Student: The target is the SWIRM domain of SWI3A, a subunit of the Arabidopsis thaliana SWI/SNF complex. Its sequence is: YTIPAQSSWFLWDDIHEIERREFAEFFTESSITRTPKVYKEYRDFIINKFREDTCRRLTFTSVRKFLVGDVNLLQKVFLFLEKWGLINFSSSLKKNDH

The starting design is a 70-residue minibinder: SEEEEDDLAAIEARRRAFALAREAIEELRGERGFSREAAIEIVRSYEESGESPLVIVNLAYLLEQAFENQ

Structure prediction before any mutation:
């Protein structure tokens, strides 16, 4: 799987300024869950789940089977990743022939 | 099937996180004191003991809910 050019800023081991602006509530460091670490774990889990089978569209419903969290917040992360093509990029999705 | 295996894995990970959350809440209501700092230390100790990142992030959310329900 090759990430799209529009998301070339993405670094697996870092949190980019684009992400920090979108998810400012995770950078308060005043709660157990609204922290940069928790954001990064949500992001990393969702991307890795998609990478298990890049030919299939990952659904938010399937992510929710695993992640217990604020539904609105998790959906915001999911949609952000989809917008940038880090998951579900159309050129990577193929018909499953099994 | 793969979907059945994902469902079972999801159920087990959620069950584990809830069990750990229950134990952590008992510690917080006991000698540790009911504070977010103490909860963060408990989560860190489970992480150091080898709990998966999925279980840890779900545990953190469940503990946050306990504080928000004060």
């Amino acid at each position: 799987y090759t990430i799209p050019a529009q998301s070339s800023w993405f670094l697996w081991d870092d949190i980019h300024e684009i992400e920090r602006r979108e998810f400012a509530e995770f950078f308060t460091e005043s709660s157990i869950t609204r922290t940069p670490k928790v954001y990064k774990e949500y992001r990393d889990f969702i991307i890795n789940k998609f990478r298990e089978d890049t030919c299939r569209r990952l659904t938010f419903t399937s992510v929710r089977k695993f992640l217990v969290g604020d539904v609105n917040l998790l959906q915001k992360v999911f949609l952000f990743l989809e917008k940038w093509g880090l998951i579900n990029f159309s050129s990577s999705l193929k018909k499953n022939d099994h | 099937s793969e979907e059945e295996e994902d469902d079972l894995a999801a159920i087990e990970a959620r069950r584990r996180a809830f069990a750990l959350a229950r134990e952590a809440i008992e510690e917080l209501r006991g000698e540790r004191g009911f504070s977010r700092e103490a909860a963060i230390e408990i989560v860190r100790s489970y992480e150091e003991s080898g709990e998966s990142p999925l279980v840890i992030v779900n545990l953190a959310y469940l503990l946050e809910q306990a504080f928000e329900n004060q």

Where does it sit?

Tutor: On a surface that includes the target's hydrophobic I32, F45, F66, L67 and V68, along with charged K37, E41, K49 and K65. Binder helix 3 supplies much of the contact, joined by helices 1 and 2. All structures here, and each change's effect on binding, are computed rather than measured.

Student: The first step is I40->L in binder helix 2, where isoleucine only grazes target I32. Does it favour or disfavour binding?

Tutor: It is predicted to do neither, so the start remains the running best. Leucine rests more fully against target I32, but one branched hydrocarbon apparently serves as well as the other.

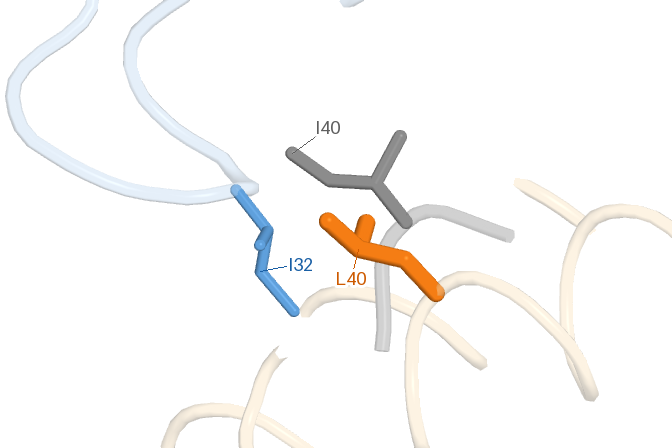
I40->L beside target I32, with the old side chain gray, the new one orange and target residues blue. The close-ups each come from a single predicted structure, whose polar contacts are dashed; the text follows the consensus of the predictions, so the two can differ.

Student: In helix 3, binder P53 brushes target E41. Is P53->M harmful or helpful?

Tutor: Helpful in the prediction, and it joins the running best. Methionine lies against target K37 and E41. Its long, flexible side chain probably reaches their hydrocarbon stems better than proline's compact ring can.

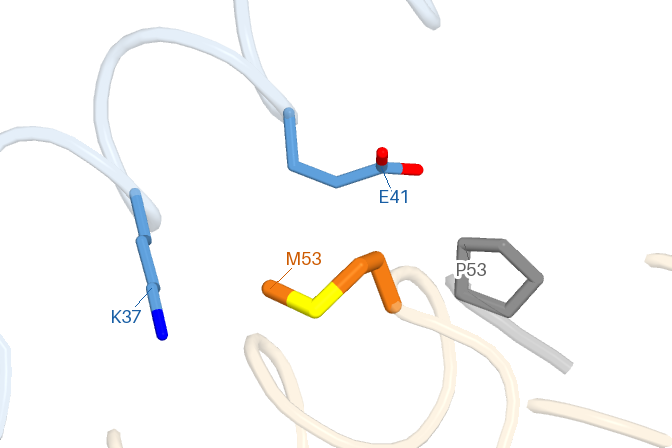
P53->M with target K37 and E41.

Student: Binder A60, also in helix 3, touches target I32. Does A60->K give tighter, looser or the same binding?

Tutor: About the same is expected, so alanine stays. Lysine keeps that contact, reaches target V38 and forms a salt bridge with E41. It also approaches the target's K37, and repulsion may offset the gains.

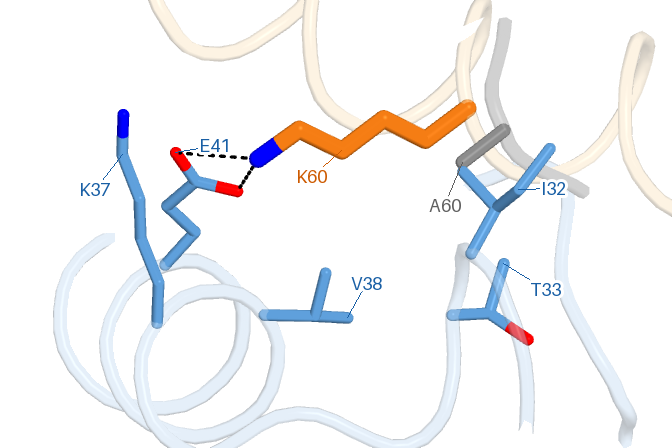
A60->K among target I32, K37, V38 and E41.

Student: Next is E3->L/I40->L/E64->D. In helix 1, E3 pairs with target R56 near D53. Binder I40 touches target I32, and E64 in helix 3 touches target I32 and T33. Which way, if any, does binding move?

Tutor: Downward, by prediction, and the set is dropped. L3 touches target R56 without the salt bridge, L40 still meets target I32, and D64 hydrogen-bonds to target S31, T33 and the I32 backbone. The lost charge pair may matter, but this step cannot separate the three changes.

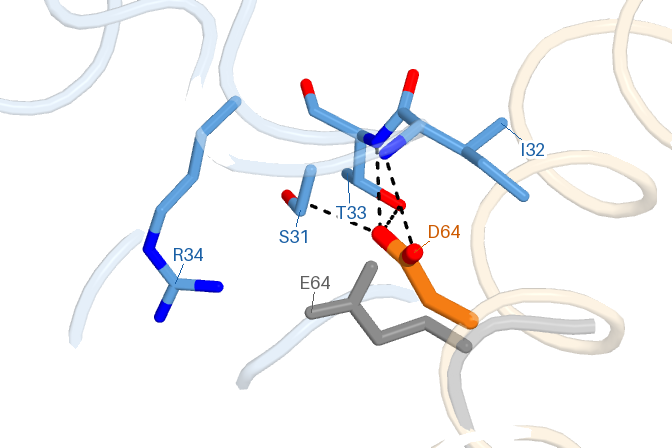
E64->D beside target S31, I32, T33 and R34.

Student: What about R36->K/A60->K/E64->D? All three old residues, including R36 in helix 2, touch target I32, and E64 also meets target T33.

Tutor: Modelled binding is neither favoured nor disfavoured, and none is kept. K36 hydrogen-bonds to the target's S30 backbone, K60 pairs with target E41 near K37, and D64 again bonds to target S31 and T33. Extra polar contacts need not pay, perhaps because they replace bonds to water.

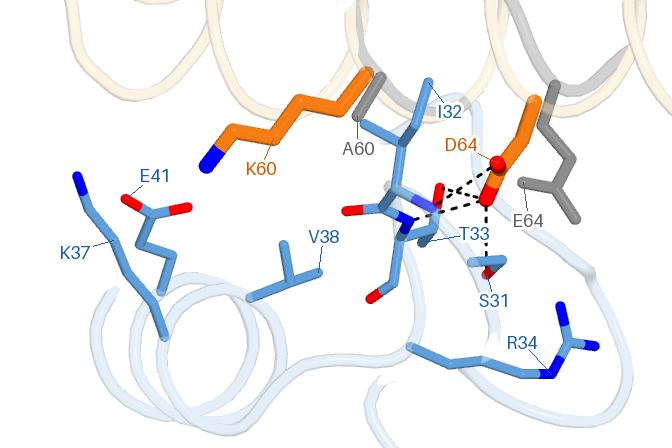
E64->D and A60->K with target S31, I32, T33, K37 and E41.

Student: Binder A13 in helix 1 has no lasting target contact. Does A13->V help or harm the complex?

Tutor: It is predicted to help, and valine is carried forward. It only skims target F66, while binder D6 and D7 regain salt bridges to target K49 and K65, respectively. The added bulk may settle helix 1, though so faint a contact explains little.

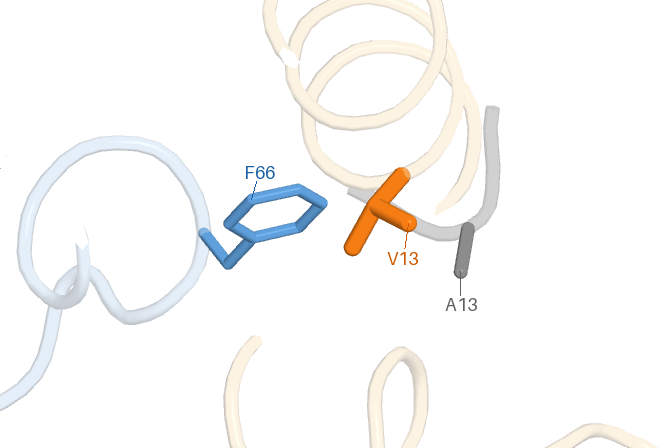
A13->V near target F66.

Student: Binder R14 in helix 1 hydrogen-bonds to the target's K65 backbone and touches its V68. M53 meets target E41, and A60 target I32. What is the verdict on R14->Y/M53->S/A60->S?

Tutor: Far looser predicted binding, so the running best stands. Y14 keeps target V68 but loses the backbone bond, S53 hydrogen-bonds to target E41, and S60 scarcely reaches target I32 and T33. Losing arginine's bond and nonpolar packing together is a plausible cause, with no single change isolated.

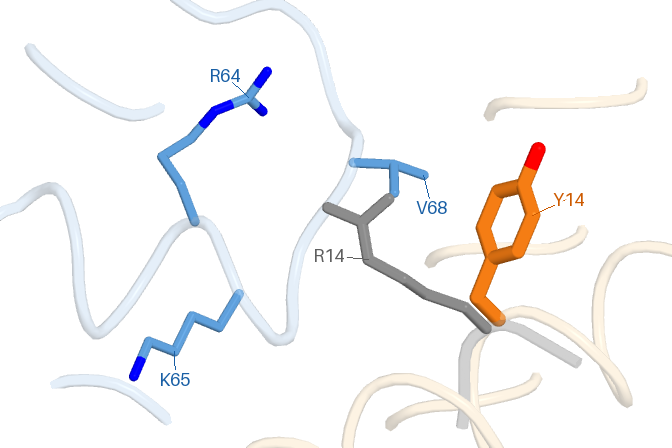
R14->Y beside target R64, K65 and V68.

Student: Binder E64 lies against target I32 and T33. In what direction, if any, would E64->R move binding?

Tutor: Downward in the model, so glutamate stays. Arginine keeps both contacts and hydrogen-bonds to target T33, but brings positive charge close to target R34. That repulsion probably outweighs the bond.

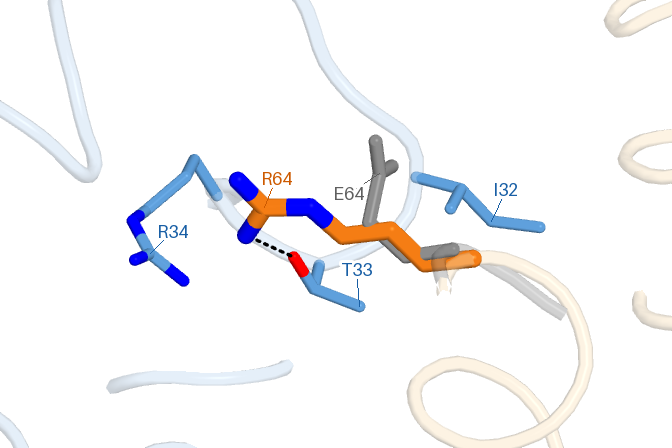
E64->R with target I32, T33 and R34.

Student: In helix 3, binder L54 nestles against target F45 and L67. Does L54->V favour or disfavour binding?

Tutor: Neither, as computed, and it is not adopted here. The shorter valine holds target F45 and gives up L67, suggesting that a smaller hydrophobic side chain suffices.

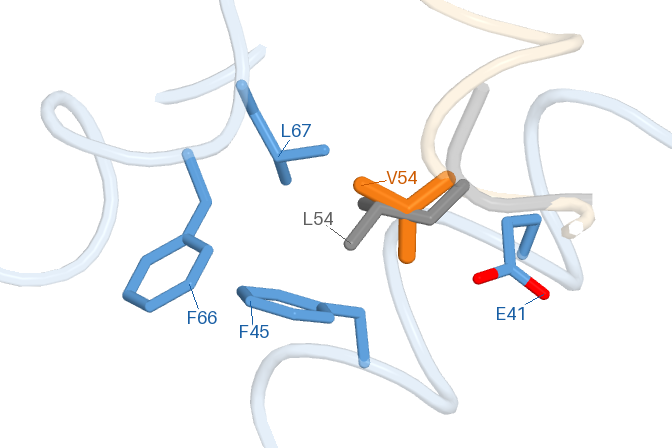
L54->V among target E41, F45, F66 and L67.

Student: Binder S45 in helix 2 makes no regular contact with the target. Is S45->R harmful or helpful?

Tutor: The prediction is roughly neutral, and serine remains. Arginine finds no stable partner on the target either, which is presumably why.

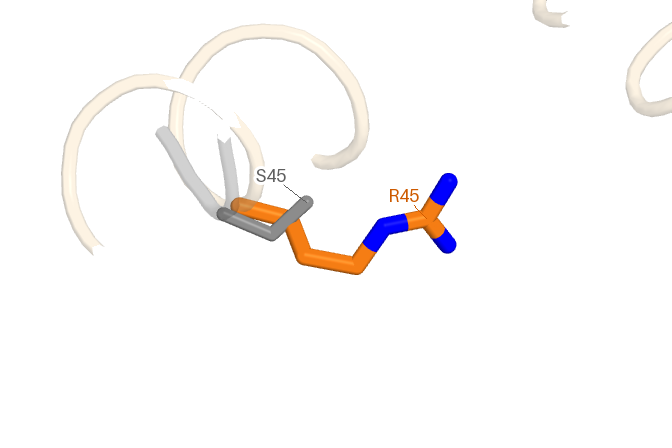
S45->R, with no target residue near enough to draw.

Student: Binder I40 currently rests on target I32. Is binding tighter, looser or the same with I40->E?

Tutor: Much the same in the model, so isoleucine is retained. Glutamate hardly reaches target I32. Since leucine is neutral too, this contact seems to contribute little.

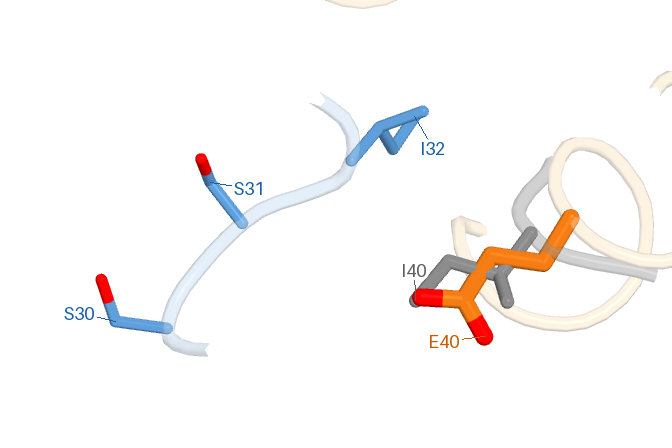
I40->E near target S30, S31 and I32.

Student: Now L54->V/V57->L/A60->K, all in helix 3. L54 touches target F45 and L67, V57 touches target V38, E41 and Y42, and A60 touches target I32. Does binding shift?

Tutor: Slightly upward, by prediction, and all three enter the running best. V54 meets target F45 and F66. L57 keeps its predecessor's partners and adds target L67, while K60 lies on target I32 near K37. Leucine may fill space vacated at position 54. The other two changes were neutral separately, but V57->L is not tested alone, so the credit goes to the combination.

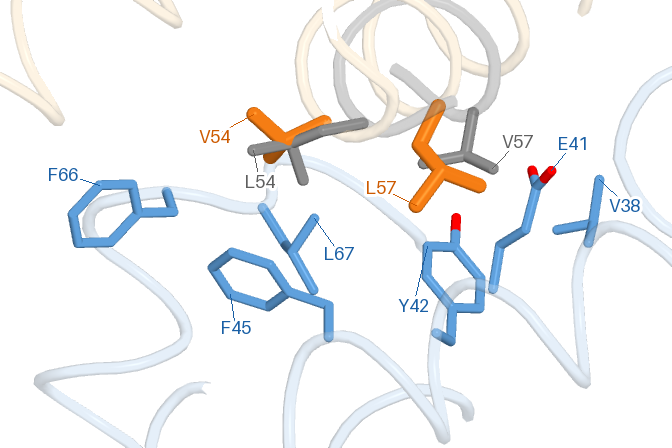
V57->L and L54->V with target V38, Y42, F45, F66 and L67.

Student: E2->N/E4->S/E5->P alters the start of helix 1. E2 sits near the like-charged target D53, and the other two have no consistent target partner. Is binding favoured or disfavoured?

Tutor: Neither is predicted, and the glutamates stay. None of the replacements engages the target. Any repulsion relieved at this tip is probably weak.

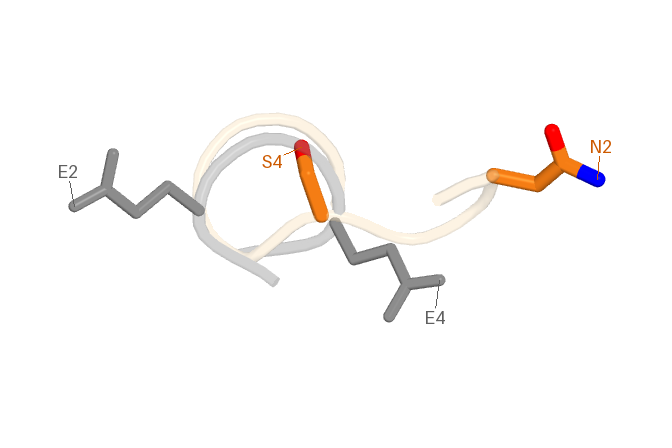
E2->N and E4->S, with the old binder laid onto the new pose and no target residue close enough to show.

Student: In E5->P/G30->A/F67->L, binder E5 and the loop residue G30 lack firm target contacts, while F67 in helix 3 leans on target I32. Helpful or harmful?

Tutor: Roughly neutral for the modelled complex, so nothing is carried forward. P5 and A30 remain unengaged, and binder L67 just grazes target I32. The aromatic ring appears dispensable, at least in this combination.

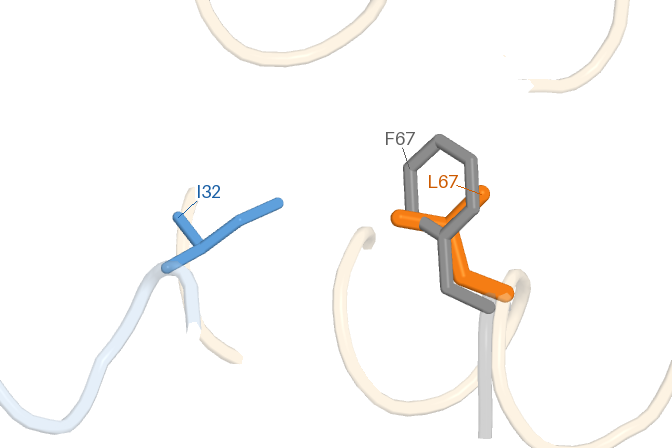
F67->L beside target I32.

Student: Binder L28 in helix 1 has no persistent target contact. What is the verdict on L28->Y?

Tutor: Looser, the prediction says, so leucine stays. Tyrosine does not engage the target either, and direct contacts don't explain the loss. The larger ring might disturb the binder's own packing.

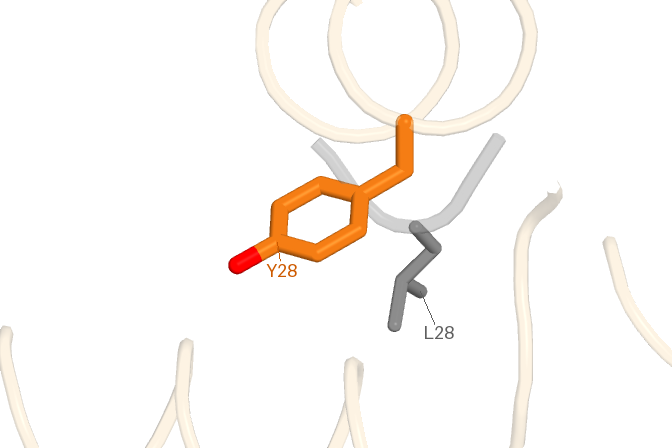
L28->Y, with no target residue within drawing range.

Student: Binder K60 touches target I32 and sits near target K37. Which way, if any, does K60->Y move binding?

Tutor: Predicted binding stays about where it is, and lysine is kept. Tyrosine touches target I32 and V38 and removes the like-charge pairing, but binder R14 loses a bond to the target backbone. Gains and losses may cancel.

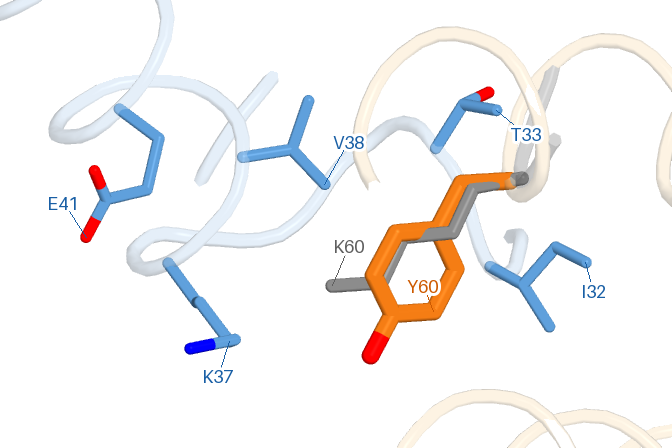
K60->Y among target I32, K37, V38 and E41.

Student: Which design is best overall?

Tutor: The one carrying A13->V/P53->M/L54->V/V57->L/A60->K. It is predicted to bind far better than the start, with a confidently modelled interface: SEEEEDDLAAIEVRRRAFALAREAIEELRGERGFSREAAIEIVRSYEESGESMVVILNLKYLLEQAFENQ

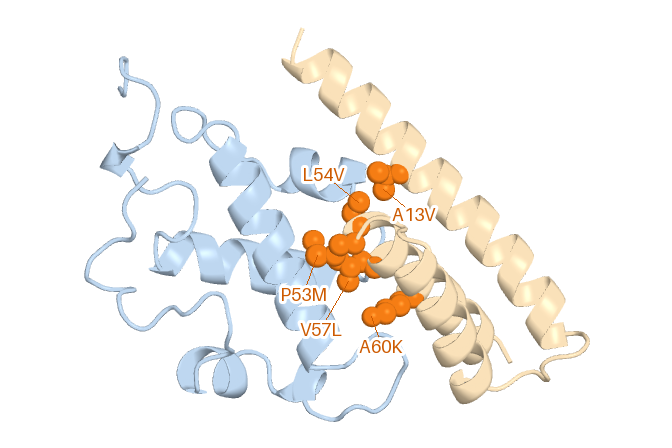
The whole final complex, with the target pale blue, the binder pale orange and side chains that differ from the start as orange spheres.

Student: So what does this target want from a binder?

Tutor: The predictions favour a hydrophobic face on helix 3: methionine at 53 over target E41 and F45, and aliphatic residues at 54 and 57 that together cover target V38, Y42, F45, F66 and L67. On helix 1, they prefer valine to alanine at 13, beside target F66.

Around that face, the best model has binder R14 and N58 bonding to the target backbone, binder Y61 and L62 covering target V68, and acidic D6 and D7 pairing with target K49 and K65. None of these is changed alone, so their value is inferred from contacts.

Binder positions 40 and 60 tolerate varied side chains. The predictions argue against arginine at binder 64 near target R34, tyrosine at binder 28, and the combinations R14->Y/M53->S/A60->S and E3->L/I40->L/E64->D, even though both combinations make new hydrogen bonds.